Fitting a nanobody to a helical patch on ribonuclease VapC

A protein surface that mixes greasy and polar side chains poses an awkward chemical problem. A binder has to cover the hydrocarbon closely enough to displace water, without leaving nearby polar groups stranded with no partner. The site here, on ribonuclease VapC from Nitrospirillum amazonense, was a mostly helical patch of that kind, with phenylalanines, leucines and isoleucines among glutamines. All structures and outcomes below were computed, and none came from a binding experiment.

The target sequence: MLTARRLYVDANIIIYFFKAGGVLQQKAIEAFSYAQANRIPLITSELTVAECLFGPHKAGNQALVEGYRQLFHELGIFQLVPIKLQTIEAAARLGAHHQIKLMDALHVATAIEAGCDSLLTNDLKIRAGVDVQIIQFSGL

The starting nanobody, 115 residues long: QVQLQESGGGLVQAGGSLRLSCAVSGISLILNVIYWYRQAPGKQRELVAIIDRSGNTDYADSAKGRFTISRDNTKNTVYLQMDNLKPEDTAVYYCNAQLLIQFYWGQGTQVTVSS

Here is the predicted structure of the unmutated complex.
């Protein structure tokens, strides 16, 4: 059960939404459906767009490219946060301090800048000790 | 604007086949779970078939072994292949797309199976 008021969603969870079959896809659907039903804003970043689109472009999968583009740009399901230089600098500091990979630190810093109280991830290396509650997707 | 348009219905003799199509516009099919429902005159609408975003399918008992749901994400279209049709399959067939808690319905296509 999600207890968030503003939920940042990392790229892997959004990718699970499209992934063929399985428990991960079902959990992503349930999380996003719960957020919609409870009017919890779903937040992600411009970085997430790149992460989601890279694979489909490499594979030439235009249907999947269009699916992601519509999800991010047309349906209003996610609020996209631009990546500011200030946020990038904060990510470097945060990542170094908490021994978090730079990409993950960018997501965490963006979540903090966007006023998110929670970050939904399947990356077990992102742990408590940051200013946002880490919600492990596997524990849902 | 999201629209679902069914086609391929009509009159067919018992034992025959039809292929229904549901053309989806305004939203990518890959985002949706798709359902086929049917409603005979004077009866409640009933689920016939489901195809999820992963391509997994499920069928009502009345349709198992005779009907096949499939999709083509490049054409943004879902199909219902109906074989060995029976008079009790006579109904208006509706496609329905679900994106999370949102649902989109088509207008329906009539299938009539004569004995």
């Amino acid at each position: 059960m999600l207890t968030a008021r503003r939920l940042y969603v990392d790229a892997n969870i959004i990718i699970y939404f499209f992934k063929a079959g399985g428990v991960l896809q079902q959990k992503a659907i349930e999380a996003f459906s719960y957020a919609q039903a409870n009017r919890i804003p779903l937040i992600t970043s411009e970085l997430t767009v790149a992460e989601c689109l890279f694979g489909p472009h490499k594979a030439g999968n235009q249907a999947l490219v269009e699916g992601y583009r519509q999800l991010f740009h047309e349906l209003g399901i996610f609020q996209l946060v631009p990546i500011k230089l200030q946020t990038i600098e904060a990510a470097a500091r945060l990542g170094a301090h908490h021994q978090i990979k730079l990409m993950d630190a960018l997501h965490v810093a963006t979540a903090i800048e966007a006023g998110c109280d929670s970050l939904l991830t399947n990356d077990l290396k992102i742990r408590a000790g940051v200013d946002v509650q880490i919600i492990q997707f596997s524990g849902l | 604007q999201v629209q679902l348009q069914e086609s391929g219905g009509g009159l067919v003799q018992a034992g025959g086949s039809l292929r229904l199509s549901c053309a989806v516009s305004g939203i990518s099919l890959i985002l949706n779970v798709i359902y086929w429902y049917r409603q005979a005159p004077g009866k409640q609408r009933e689920l016939v078939a489901i195809i999820d975003r992963s391509g997994n399918t499920d069928y009502a008992d009345s349709a198992k072994g005779r009907f096949t749901i499939s999709r083509d994400n490049t054409k943004n279209t879902v199909y219902l292949q109906m074989d060995n049709l029976k008079p009790e399959d006579t109904a208006v067939y509706y496609c329905n797309a679900q994106l999370l808690i949102q649902f989109y319905w088509g207008q329906g296509t009539q299938v009539t199976v004569s004995s």

Residues are numbered sequentially along each chain, not by an antibody scheme. The starting nanobody had no reliably predicted position on the target. A script chose the replacements, and each variant was built on and compared with the best design so far, which I call the template.

G55S/Q102T improved predicted binding and became the template. The nanobody now settled into a definite pose, yet Ser55 in CDR2 made no consistent contact, and Thr102 in CDR3 only grazed the target's Gln36. These contacts do not explain the gain, and neither replacement can be credited alone.

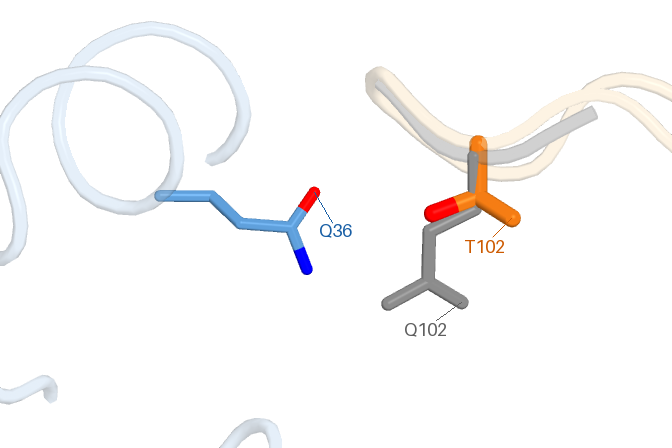
Q102T near target Gln36, with the old side chain gray, the new one orange and target residues blue, as in all the close-ups. Throughout, dashed lines are the polar contacts of just the one model drawn; the discussion ignores those that don't recur across predictions.

I30V/S54W was predicted to make a poorer binder than the template. Ile30 in CDR1 had rested against target Phe18 and Leu64, while Ser54 in CDR2 had hydrogen-bonded to target Gln25. The variant had no dependable pose. Valine shortens a hydrophobic contact and tryptophan puts a bulky ring in place of a hydroxyl, so either could have been responsible.

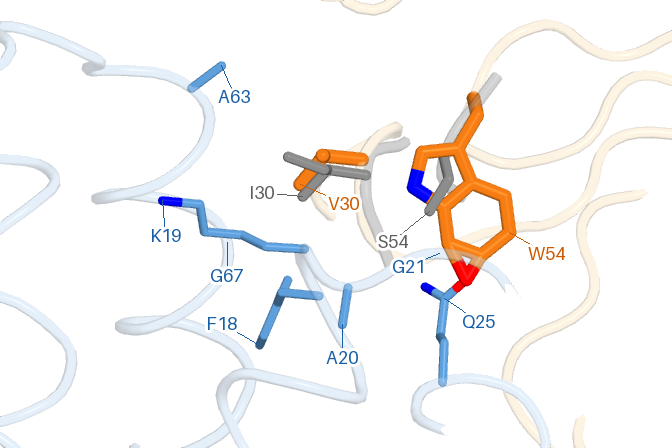
I30V and S54W, with target residues including Phe18, Ala20, Gly21 and Gln25.

L31F/L100I brought a large loss in predicted binding. Leu31 in CDR1 had lain against target Phe18, Gly67 and Leu71, and Leu100 in CDR3 had nestled among target Phe17, Ile29, Phe32, Gln36 and Ile77. Both positions stayed hydrophobic, but the pose became uncertain. That suggests shape mattered at one or both, since phenylalanine is larger and flatter than leucine, and isoleucine branches closer to the backbone.

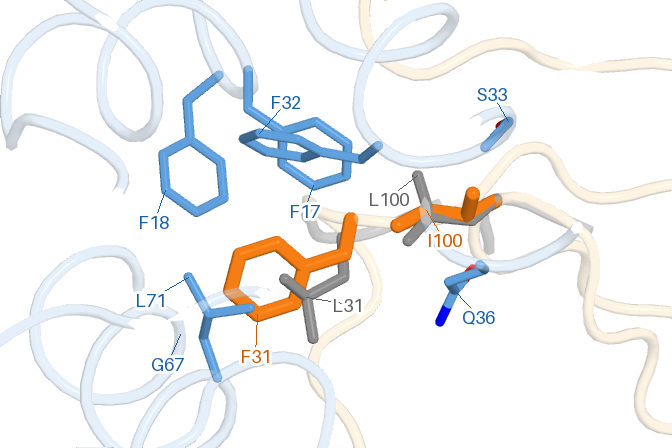
L31F and L100I, with target residues including Phe17, Phe18, Phe32 and Leu71.

I27N/S28G was strongly unfavorable for modelled binding. In CDR1, Ile27 had covered target Leu75, and Ser28 had hydrogen-bonded to target Gln70 through both backbone and side chain. No convincing pose remained. Asparagine is a poor partner for leucine, and glycine removes the hydroxyl while loosening the loop, so both may have contributed.

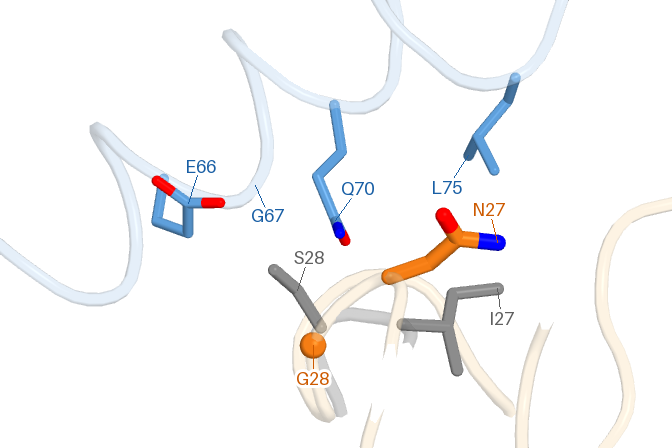
I27N and S28G laid onto the earlier pose, near target Glu66, Gly67, Gln70 and Leu75.

What I30Y/L31Y did, basically, was cut predicted binding sharply. The two aliphatic side chains had shared the target's Phe18, and with tyrosines in their place the model could not position the nanobody with confidence. Two large rings with polar tips probably asked too much of the space there.

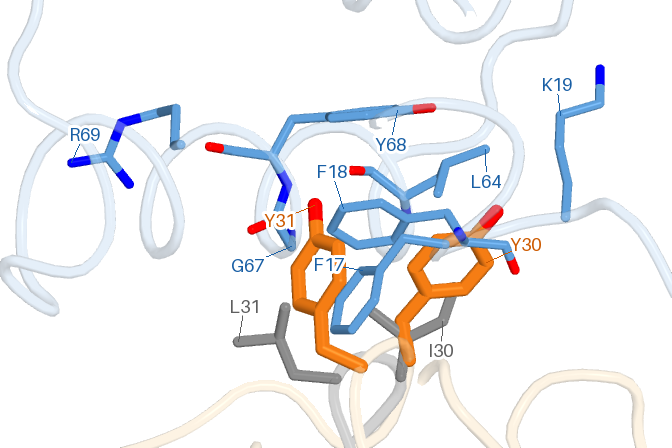
I30Y and L31Y laid onto the earlier pose, with target residues including Phe17, Phe18, Leu64 and Tyr68.

The computed outcome of R53E/S54G was a steep loss. Arg53 in CDR2 had leaned on target Phe17 and Ile29, and Ser54 had supplied its hydrogen bond to target Gln25. The variant had no settled pose. A carboxylate beside those hydrophobic residues could be costly, though this pair could not separate that from the removal of the serine hydroxyl.

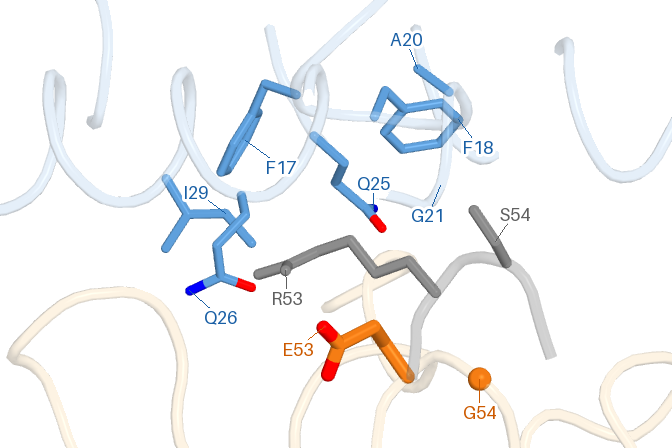
R53E and S54G, with target residues including Phe17, Gln25 and Ile29.

Against the template, L100M was predicted to leave the nanobody a weaker binder. This single replacement was enough to make the pose unreliable. Methionine is about as large as leucine but unbranched and more flexible, so I infer that the hollow around target Phe17, Ile29, Phe32 and Ile77 preferred leucine's compact fork.

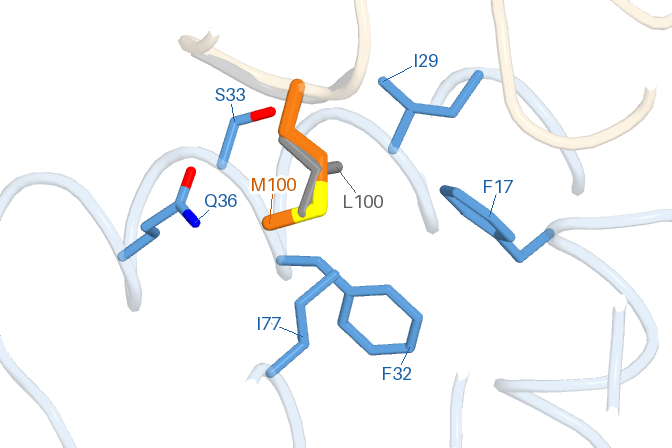
L100M, with target residues including Phe17, Ile29, Phe32 and Ile77.

S28P produced a gain in predicted binding and was carried forward. Serine's hydrogen bonds to target Gln70 gave way to a proline ring pressed against target Phe18, Gly67 and Gln70. The neighbors adjusted too. The binder's Leu31 picked up target Phe17 and left Leu71, its Ile30 left Leu64, and its Arg53 left Phe17. Added nonpolar contact and a stiffer CDR1 plausibly outweighed the lost hydrogen bonds.

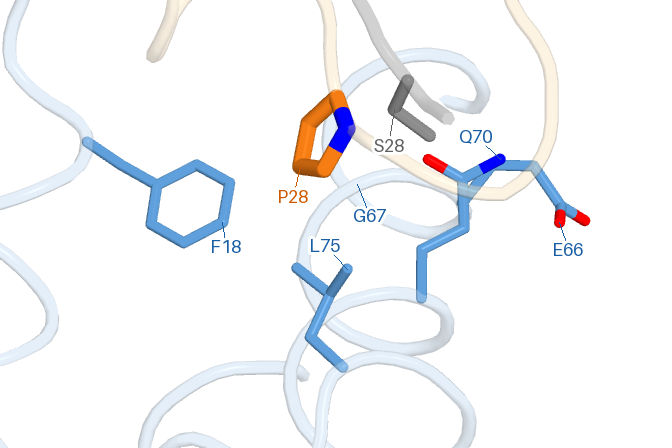
S28P, with target residues including Phe18, Gly67 and Gln70.

G26Q/L31Q was highly unfavorable for predicted binding. Gly26 in CDR1 had only brushed target Gln70, Glu74 and Leu75, whereas Leu31 had sat against both Phe17 and Phe18 of the target. The variant lacked a trustworthy pose. Putting an amide against two aromatic rings in place of leucine is the likelier culprit, but the side chain added at 26 cannot be excluded.

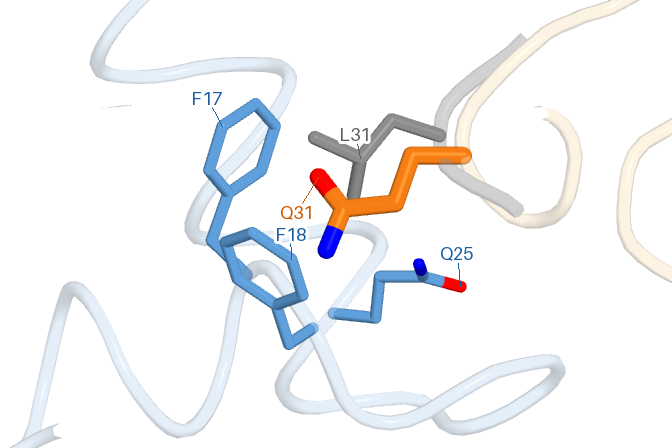
L31Q laid onto the earlier pose, near target Phe17, Phe18 and Gln25.

What I101Q did was reduce modelled binding, although a pose survived. Ile101 in CDR3 had spanned target Ser33, Gln36 and Ala37, while glutamine kept only Gln36, with packing and a backbone hydrogen bond. The binder's Leu100 gained target Ser33, but its Pro28 lost Gly67 and its Ile30 lost Phe18. Isoleucine apparently covered this stretch of helix better and helped keep CDR1 seated.

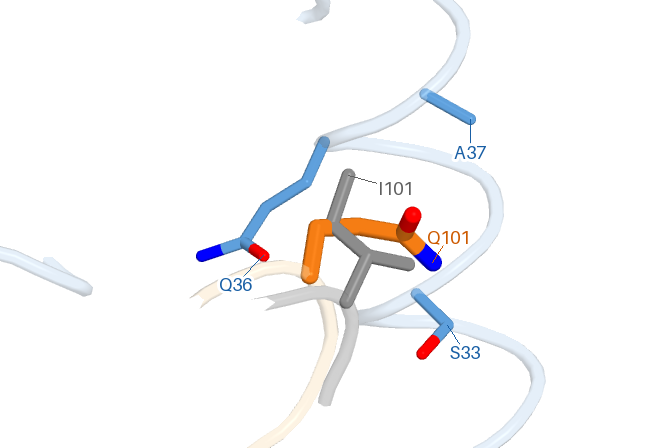
I101Q beside target Ser33, Gln36 and Ala37.

The predicted outcome of I27T/R53S was an improvement, and it became the template. Thr27 kept isoleucine's contact with target Leu75, presumably through its methyl group. Arg53 had packed against target Ile29, whereas Ser53 only skimmed target Ala20, Gly21, Gln25 and Ile29. The binder's Ile30 also gained a backbone hydrogen bond to Gln25. A smaller residue at 53 may have let the loops settle closer, but neither replacement was tested alone.

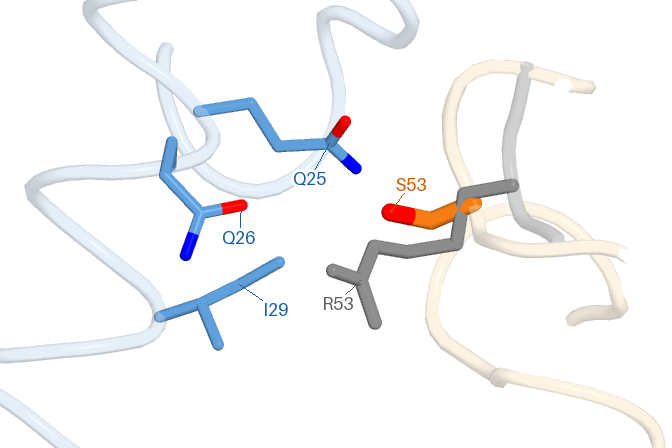
R53S near target Gln25, Gln26 and Ile29.

S54G was predicted to make a better binder still, and it was kept. By this stage Ser54 was only lightly touching target Gly21, Gly22 and Gln25, and glycine retained just a faint contact with Gly21. The contacts hardly explain the gain, though glycine may have eased the CDR2 turn. In the new template, Ser53 hydrogen-bonded to target Gln25. This result also points toward Glu53 as the trouble in R53E/S54G, although the background differed.

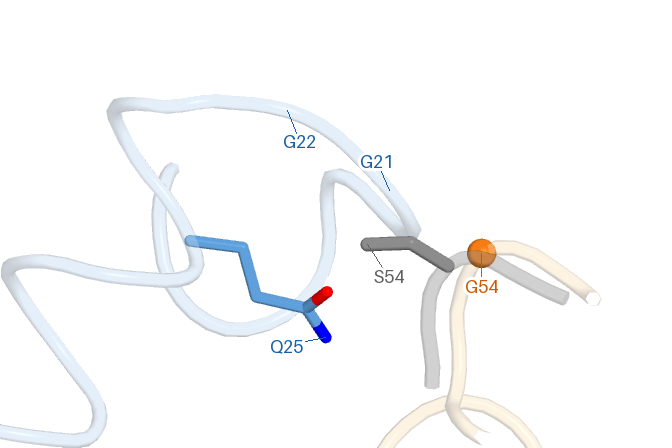
S54G near target Gly21, Gly22 and Gln25.

I30P/G54F caused a large drop in computed binding. Ile30 had packed against target Phe18 and Ala20 and made a backbone hydrogen bond to Gln25, which proline merely grazed. Phe54 did make new contacts, with target Gly21, Gln25 and Gln26, but the binder lost both the Thr27 contact with Leu75 and the Ser53 hydrogen bond. Proline has no backbone NH to donate, and the phenyl ring may have wedged the loops away.

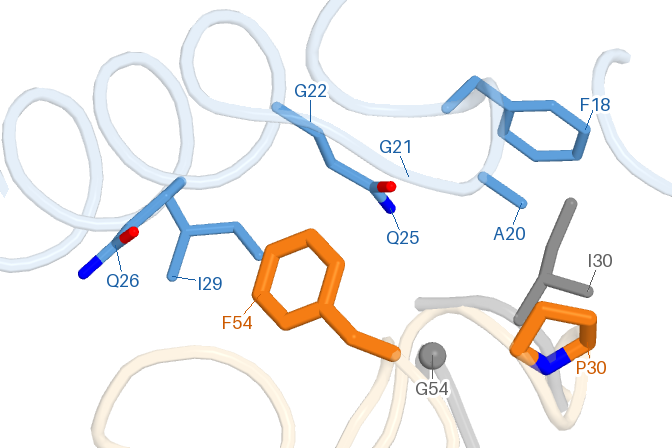
I30P and G54F, with target residues including Phe18, Ala20, Gly21, Gln25 and Gln26.

P28R was very unfavorable for predicted binding. Proline had fitted against target Phe18, Gly67 and Gln70, and with arginine no clear pose was found. A long, charged, flexible side chain probably suited that close approach to the helix badly, and the loop also lost proline's restraint.

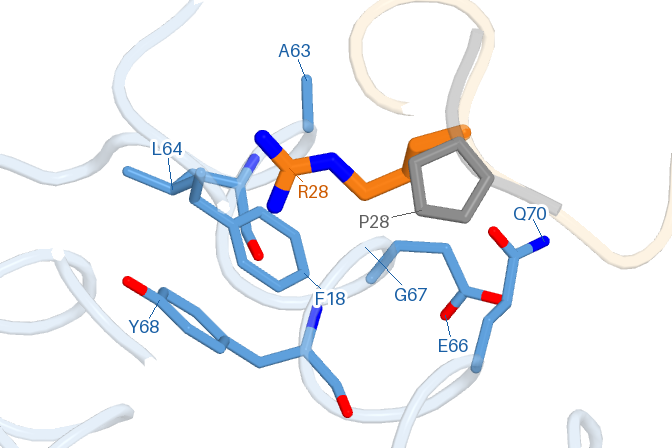
P28R laid onto the earlier pose, with target residues including Phe18, Leu64, Gly67 and Gln70.

What S53R/L99V did was lower predicted binding severely. Ser53 had been bonded to target Gln25, and Leu99 in CDR3 had covered target Leu75 and Ile77. The variant could not be placed reliably. Valine may have been too short to reach that pair, and arginine, though tolerated in earlier templates, may no longer have fitted.

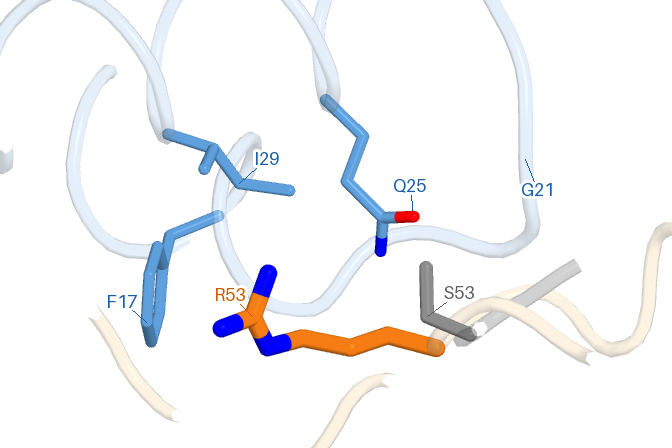
S53R, with target Phe17, Gly21, Gln25 and Ile29.

The outcome of L100E for modelled engagement of the target was a heavy loss. Leucine's contacts with target Phe17, Ile29, Phe32, Gln36 and Ile77 gave way to an undefined pose. Glutamate would have to shed its water to enter this largely hydrophobic hollow, with no positive charge among those residues to compensate.

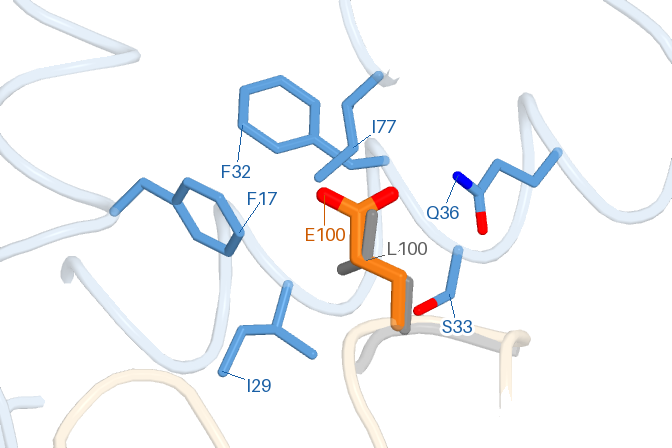
L100E laid onto the earlier pose, with target residues including Phe17, Ile29, Phe32 and Ile77.

The best design overall was the template that emerged from S54G, carrying I27T/S28P/R53S/S54G/G55S/Q102T. It had a confidently modelled interface and far better predicted binding than the start.

Its sequence: QVQLQESGGGLVQAGGSLRLSCAVSGTPLILNVIYWYRQAPGKQRELVAIIDSGSNTDYADSAKGRFTISRDNTKNTVYLQMDNLKPEDTAVYYCNAQLLITFYWGQGTQVTVSS

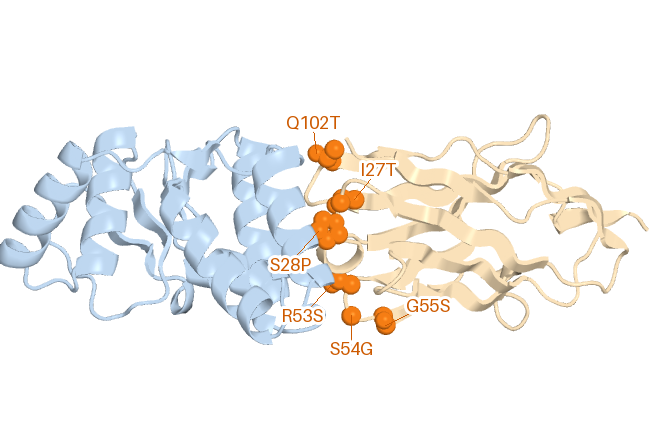
The final complex, with the target pale blue, the binder pale orange and side chains that differ from the start as orange spheres.

For this target, the predictions favor well-fitted aliphatic side chains over the hydrophobic patch. In CDR3, that means Leu100 among target Phe17, Ile29, Phe32 and Ile77, Ile101 along target Ser33, Gln36 and Ala37, and Leu99 over target Leu75 and Ile77. In CDR1, they favor Pro28 against target Phe18 and Gly67, Ile30 on Phe18 and Ala20, and Leu31 across both phenylalanines, with threonine sufficient at 27 to touch Leu75. CDR2 did best with small residues, Ser53 and Gly54. The main hydrogen bonds ran to target Gln25, from Ser53 and the Ile30 backbone, and to target Gln36, through the Ile101 backbone.

The predictions argue most directly against charge at binder positions 28 and 100, glutamine at 101, and even a mild change of shape at 100. Aromatic rings at 30, 31 or 54, proline at 30, amides at 27 or 31 and shortening at 99 also look worth avoiding, though that evidence came only from paired replacements.